Side-chain changes in a minibinder against a gamma-glutamylcyclotransferase family protein

The target was a gamma-glutamylcyclotransferase family protein from Verrucomicrobiales.

Target sequence: MMSDLLFVYGALRKGASNNWRMEGACCLGSAEVLGILVKIDWYPGLVLKGDTRVKGEVYEVGADLLKKLDKFEGIGSQDEVEAEYHRIRIDVSLREEPTKAWVYEWLKGIEDYEVVHSGDWLSAMESDA

Starting binder sequence: GYILDEEPAEAIIARIPGMSRAELEALLARAEADVAEVDADLVAVIDEKPGPEGEAEVRRLREQIRELFSIIYRTKKQLAAQ

Computed backbone of the complex, before any changes:
């Protein structure tokens, strides 16, 4: 049985508002991707272009959890006219080893949103408080 | 009843800057409780209603959860500013 790997960088991270959704999944450790992280609202968006080291973690997720996360993120529904994210598989560096992992990449434009220059959503949310 | 059944999220958010600390704490507690209940409903719909009717309900419930988290975020931000 193969599980899927998911890179999380925002609300699903340990210490973030929705980490409880990851209950039952095994966190494999800290990871990073190159991109641009923007602050949408209480949650961020990631686009996979740019030079910022975006911080996150990789989780091993089962099919049932991944299906539910996709529904929470609005992926794959034909009733969904304006999808905000798509799920794409990318290379991440996990414990200095290249690993394929899924990520929820932001599909809308980023021009109207504040860039999180640190690449670290948790630090950004702390400074908002 | 859920707070979003009584009042739209944008109206609640507009009142947050004028709320007392006690009002903010009550709002936060209520919004967090509503998240738990709405999320339980969402998980049940995902598991039990795979067709178009279920997908429409998932979209509605997901929107409610997003609005509740927007309220929670702004309420916490206002509490921190006091």
């Amino acid at each position: 049985m193969m599980s899927d790997l998911l890179f999380v960088y925002g609300a699903l991270r340990k210490g973030a508002s929705n980490n409880w959704r990851m209950e039952g999944a095994c966190c494999l450790g800290s990871a990073e991707v190159l991109g641009i992280l923007v602050k949408i609202d209480w949650y961020p968006g990631l686009v996979l272009k740019g030079d910022t080291r975006v911080k996150g973690e990789v989780y091993e997720v089962g099919a049932d959890l991944l299906k539910k996360l996709d529904k929470f993120e609005g992926i794959g529904s034909q009733d969904e006219v304006e999808a905000e994210y798509h799920r794409i598989r990318i290379d991440v560096s996990l414990r200095e080893e290249p690993t394929k992992a899924w990520v929820y990449e932001w599909l809308k434009g980023i021009e109207d949103y504040e860039v999180v220059h640190s690449g670290d959503w948790l630090s950004a949310m702390e400074s908002d408080a | 009843g859920y707070i979003l059944d009584e009042e739209p999220a944008e109206a609640i958010i507009a009142r947050i800057p004028g709320m007392s600390r006690a009002e903010l704490e009550a709002l936060l507690a209520r919004a967090e409780a509503d998240v738990a209940e709405v999320d339980a409903d969402l998980v049940a719909v995902i598991d039990e209603k795979p067709g178009p009717e279920g997908e429409a309900e998932v979209r509605r419930l997901r929107e409610q959860i997003r609005e509740l988290f927007s309220i929670i975020y702004r309420t916490k931000k206002q509490l921190a500013a006091q």

Every structure and binding outcome below was computed, and nothing was measured.

1. The F69->Y variant was predicted to engage the target about as strongly as its parent, the best design so far and here the starting one. Binder F69, on helix 3, lay against target N18 and W42. Tyrosine preserved that packing and added a hydrogen bond to target W20. The site apparently had room for a hydroxyl but gained little from it, and the change was not kept.

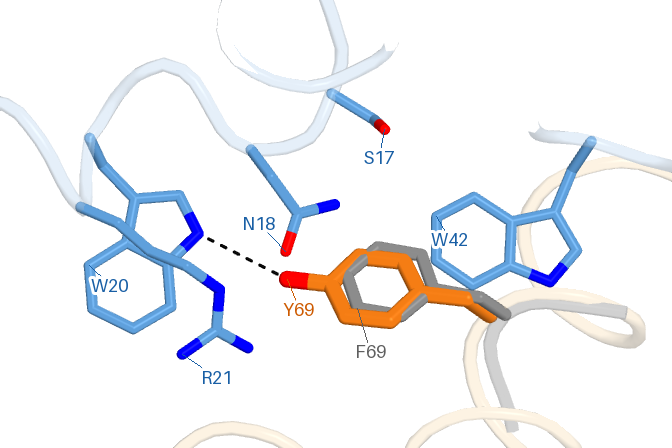
F69->Y near target S17, N18, W20, R21 and W42, with the old side chain in gray, the new one in orange and target residues in blue. Throughout, dashed lines are the polar contacts of just the one model drawn; the text goes by what most predictions agree on, which may be fewer bonds.

2. R59->D + R74->K, both on helix 3, was a probable wash in the prediction. Binder R59 had formed a salt bridge with target D79, whereas aspartate hydrogen-bonded to target S77 and the backbone of Q78. Lysine at 74 preserved the salt bridge to target D41, which also gained a hydrogen bond from binder S70. The new contacts may have offset the lost charge pair. The parent stayed.

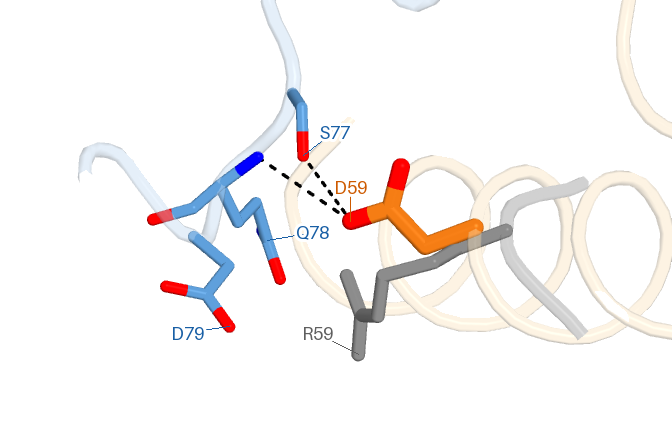
R59->D beside target S77, Q78 and D79.

3. F69->N left the predicted hold on the target looser than the parent's. The asparagine still touched target W42 but no longer reached N18. In this setting, the smaller polar side chain seemed to give up the ring's packing without supplying anything in its place. The change was dropped.

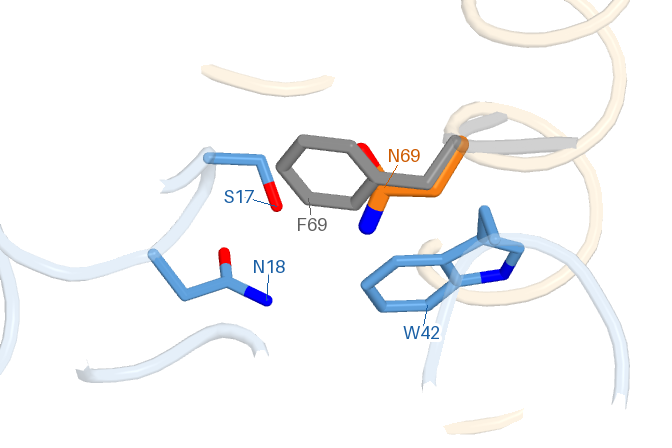
F69->N with target S17, N18 and W42.

4. With Y73->L, the modelled hold loosened greatly. Binder Y73, on helix 3, had rested against target W42 and M125 while hydrogen-bonding to target K39 and D128. Leucine has neither the ring nor the hydroxyl, so it probably could not fill this double role. The variant could not be placed reliably on the target, and tyrosine stayed.

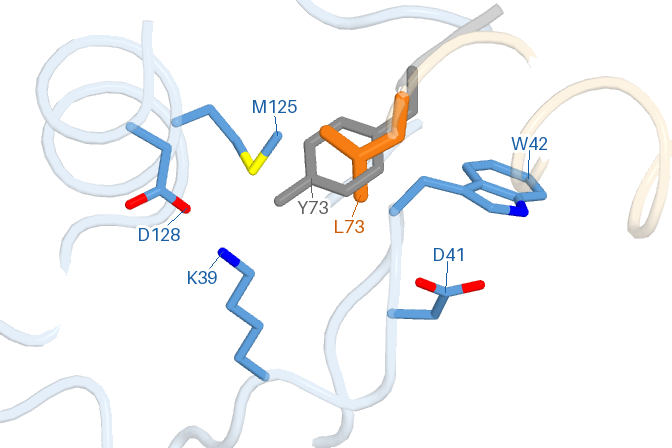
Y73->L among target K39, D41, W42, M125 and D128.

5. The A56->S + Y73->N variant was predicted to engage the target far less strongly than the parent, and its bound position was uncertain. Binder A56, on helix 3, had made no lasting contact, so suspicion fell on the loss of Y73, although the pair did not isolate it. Asparagine can form hydrogen bonds but lacks tyrosine's reach and broad face. Neither change was kept.

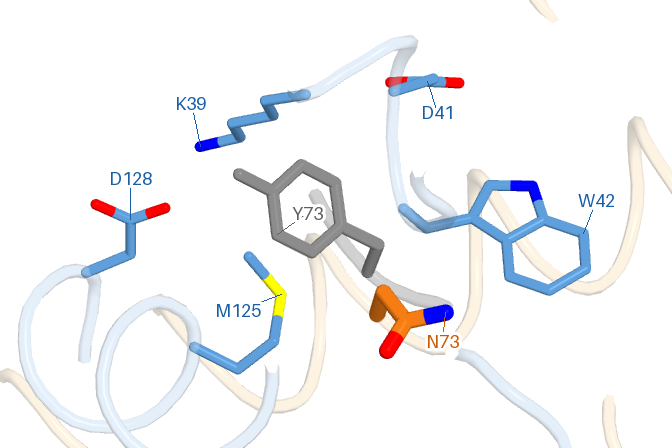
Y73->N among target K39, D41, W42, M125 and D128.

6. F69->D + R74->Q was computed to be a probable impairment. In the parent, binder F69 covered target N18 and W42, and binder R74 paired with target D41. Aspartate put a charge where a nonpolar ring had been, and neutral glutamine could not form the salt bridge. Either could have been costly, but no dependable complex emerged to show the new contacts. The pair was discarded.

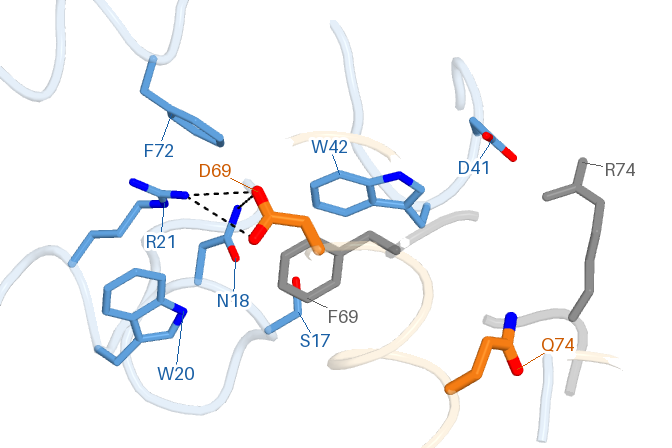
F69->D + R74->Q with target residues including N18, D41 and W42.

7. E55->D left the expected hold about as it was. Binder E55, on helix 3, had only grazed target K71 and Q78, while the shorter aspartate formed a salt bridge with that lysine. Charge pairs compete with water and often yield little net gain, which may have been the case here. The parent was retained.

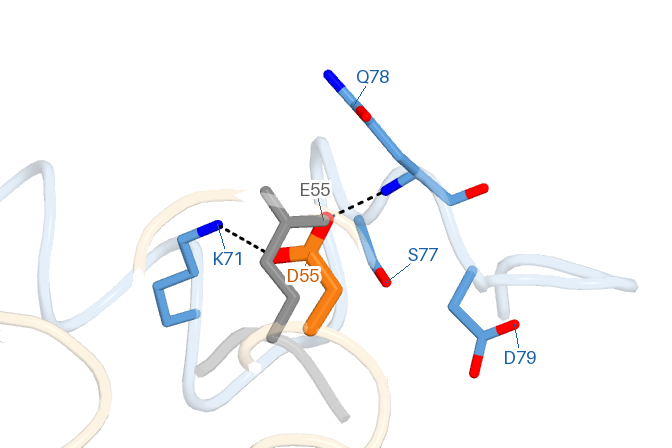
E55->D near target K71, S77, Q78 and D79.

8. With E55->N + I65->Q, the predicted hold loosened. These helix 3 residues had been marginal, with binder E55 brushing target K71 and Q78 and binder I65 brushing target R21. Such faint contacts did not explain the loss, and the variant's placement was unreliable. A polar glutamine in place of isoleucine might have disturbed the binder's own packing. Neither change went forward.

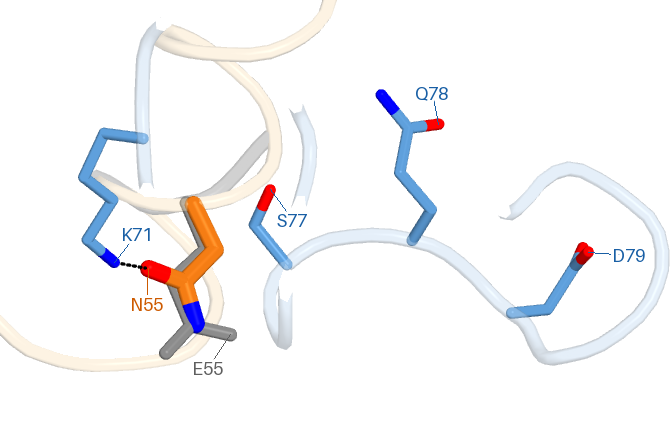
E55->N near target K71, S77, Q78 and D79.

9. The A56->L + R74->G variant engaged the target less strongly than the parent in the prediction. Binder position 56 had no stable contact before or after. Glycine at 74 lost the salt bridge to target D41, despite which binder S70 gained a hydrogen bond to that residue. The missing charge, or glycine's tendency to destabilize helices, was a plausible cause, though the leucine could not be cleared. The parent stood.

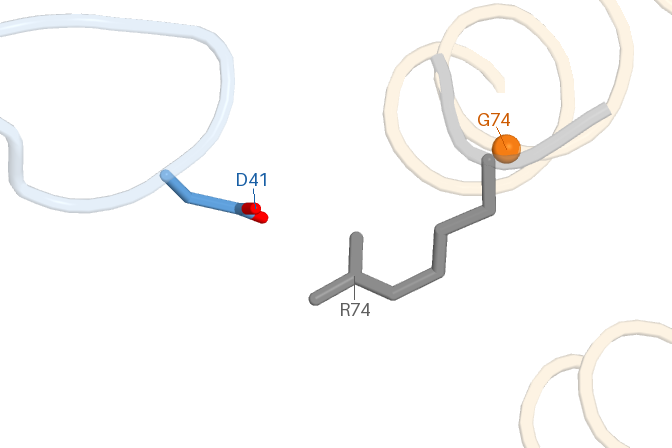
R74->G opposite target D41.

10. L42->F was a probable improvement, and the computed gain was large. Binder L42, on helix 2, had made no consistent contact, whereas phenylalanine packed against target K71 and F72. The larger ring apparently reached a nonpolar surface formed by the lysine's carbon chain and the neighbouring aromatic ring. Other contacts followed: binder I46 met target K67, binder V58 met target K71, and binder R62 hydrogen-bonded to the backbone of target F72. This variant became the parent.

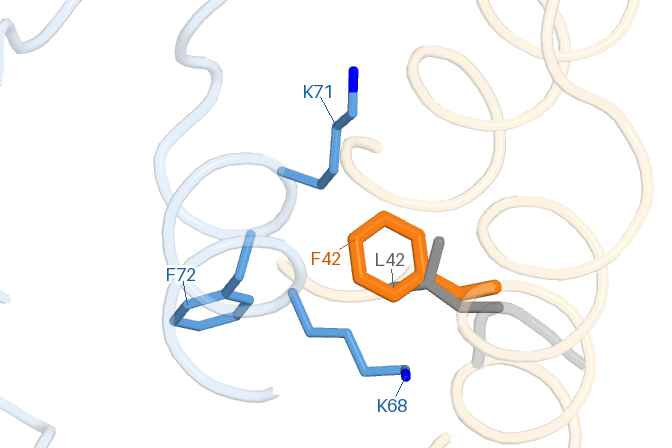
L42->F with target K68, K71 and F72.

11. V45->A left the modelled hold much as it was in the new parent. Neither side chain at this helix 2 position engaged the target steadily, which probably explained why trimming it mattered little. A contact between binder K77 and target D128 disappeared without evident cost. The change was not adopted.

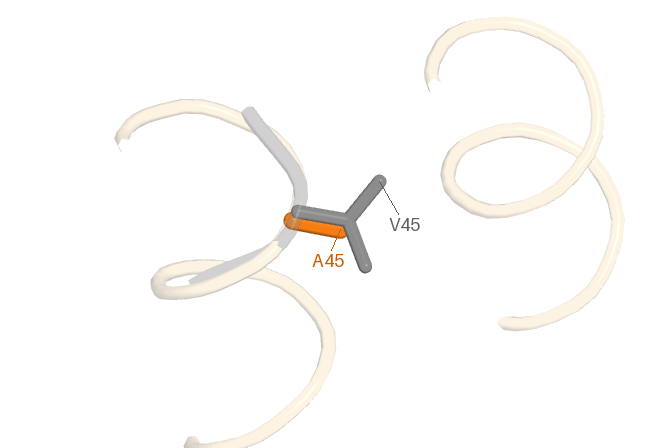
V45->A, with no target residue near enough to be drawn.

12. With I46->V + F69->R, the predicted hold loosened sharply. Binder I46, on helix 2, had lain across target K67, K68 and K71, and the shorter valine lost K67. Binder V43 also lost its packing against target K68. Arginine at 69 still touched target W42 and hydrogen-bonded to N18, but brought a positive charge near target R21. Thinner packing, that charge or both may have been responsible, and the pair was rejected.

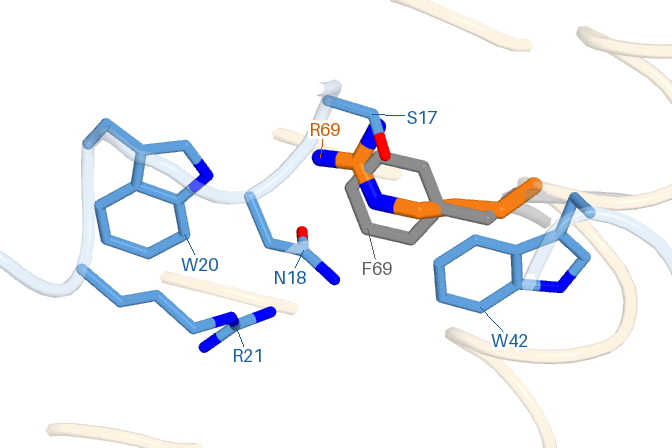
F69->R near target S17, N18, W20, R21 and W42.

13. The F42->L + V43->S variant was expected to engage the target far less strongly than the parent. Restoring leucine removed the packing against target K71 and F72, and binder R62 lost its bonds to the backbone of target F72 and E73 and its salt bridge to E84. Serine at 43 exchanged packing against target K68 for a hydrogen bond. Given trial 10, losing the ring probably accounted for much of the decline. The parent was kept.

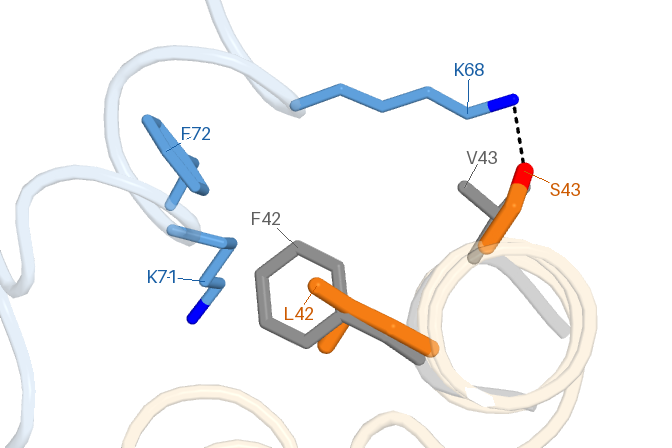
F42->L + V43->S beside target K68, K71 and F72.

14. I46->T + R62->K was a probable impairment, predicted to be severe. Threonine touched target K71 but gave up K67 and K68. On helix 3, lysine kept the hydrogen bond to the backbone of target F72 but lost arginine's contacts with target E73, G74 and E84. Binder R66 also lost its hydrogen bond to target Y43. Arginine's branched end can bridge partners more readily than lysine's amine, though the damage could not be assigned to either change alone. Both were dropped.

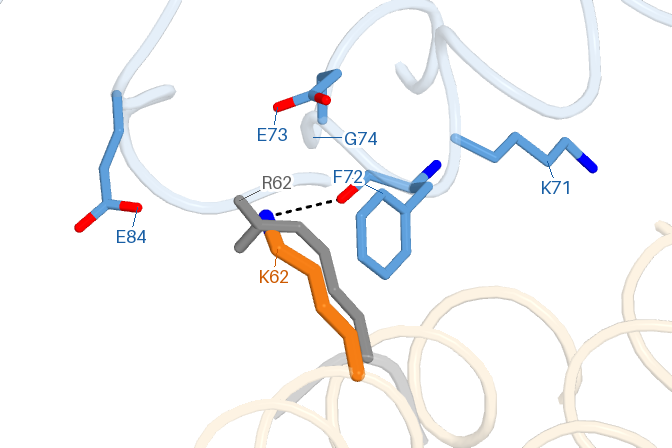
R62->K with target K71, F72, E73, G74 and E84.

15. D5->E + A36->P left the predicted hold tighter than the parent's. Binder position 5 lay in a loop and position 36 in helix 2, and neither held a persistent target contact before or after. Elsewhere, binder F69 gained packing against target S17, and binder K77 lost its packing against target D128. The contacts did not clearly explain the gain. Proline can bend a helix and might have adjusted the fit, but neither change was tested alone. Both were carried forward in the new parent.

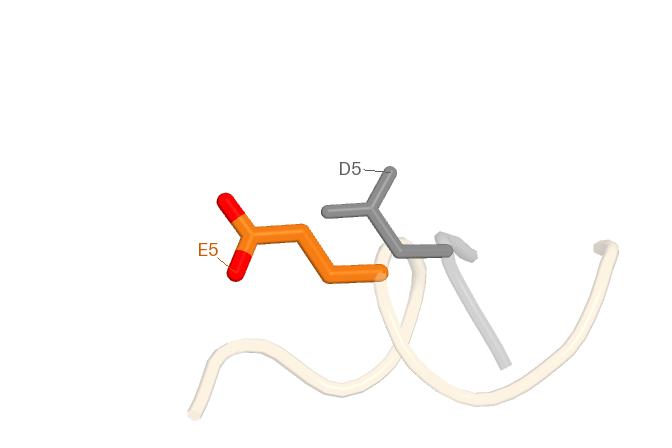
D5->E, with no target residue within drawing distance.

16. With E32->D, the computed hold was essentially unchanged. This helix 2 position of the binder had no regular contact with the target in either form. Shortening the side chain while preserving its charge presumably made little difference to the interface, and the parent stayed.

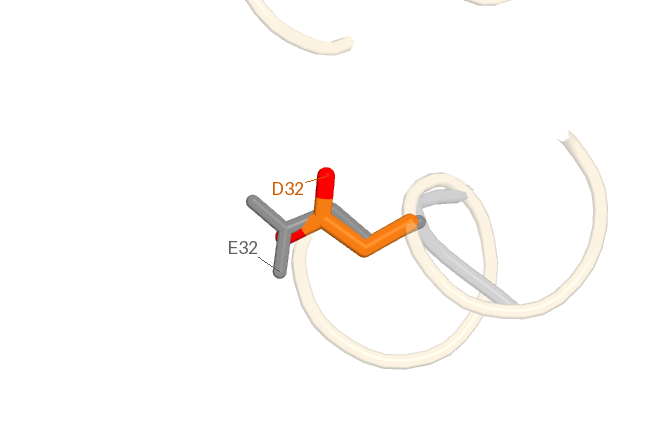
E32->D, with no target residue close enough to show.

17. The Y2->R + F69->N variant was predicted to engage the target about as strongly as the parent. Binder position 2, in a loop, made no sustained contact either way. Asparagine at 69 lost the ring's packing against target S17 and N18, but stayed against W42 and, unlike in trial 3, hydrogen-bonded to N18. Binder I65 also gained contact with target F72. These contacts may have compensated, although the different parent and the accompanying change clouded the comparison. The pair was not kept.

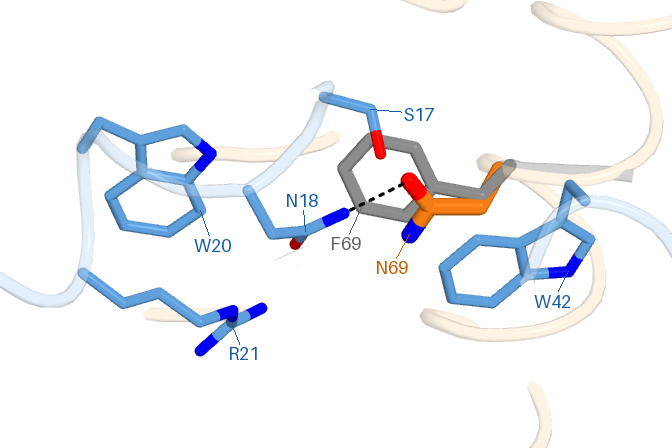
F69->N near target S17, N18, W20, R21 and W42.

The best design overall came from trial 15. It carried D5->E + A36->P + L42->F, had a confidently modelled interface, and was predicted to bind far better than the starting design.

Final binder sequence: GYILEEEPAEAIIARIPGMSRAELEALLARAEADVPEVDADFVAVIDEKPGPEGEAEVRRLREQIRELFSIIYRTKKQLAAQ

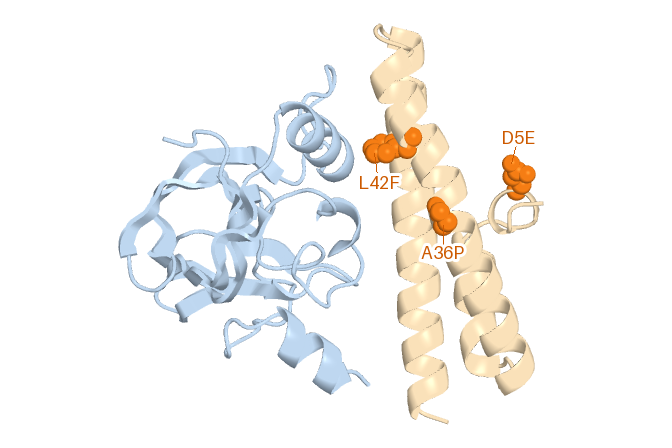
The whole final complex, with the target in pale blue, the binder in pale orange and the side chains that differ from the start as orange spheres.

On binder helix 2, the predictions favored nonpolar side chains large enough to reach the target helix bearing K67, K68, K71 and F72. Phenylalanine at binder position 42 gave the only gain traced to a single change, and binder V43 and I46 extended that packing. Binder D39 and D47 supplied salt bridges to target R21 and K68, but were never varied. Binder E5 and P36 were favored as a pair, for reasons that remained unclear.

On helix 3, the predictions favored tyrosine at 73, with its ring against target W42 and M125 and its hydroxyl available to target K39 and D128. They also supported arginine at 62, linking the target backbone to target E84, and a positive side chain at 74 facing target D41, though this evidence came from paired changes. Binder R66, also never varied, engaged target W42, Y43 and E84. At binder position 69, phenylalanine or tyrosine was the safest choice, while tolerance of asparagine depended on context.

The predictions argued against replacing binder Y73 with leucine or asparagine and against giving up the ring at 42. With less certainty, they disfavored a smaller side chain at 46, a charge at 69, lysine at 62, glutamine at 65 and loss of the charge at 74. An extra hydrogen bond or salt bridge alone brought no predicted benefit, whereas new aromatic packing that preserved the surrounding polar contacts did.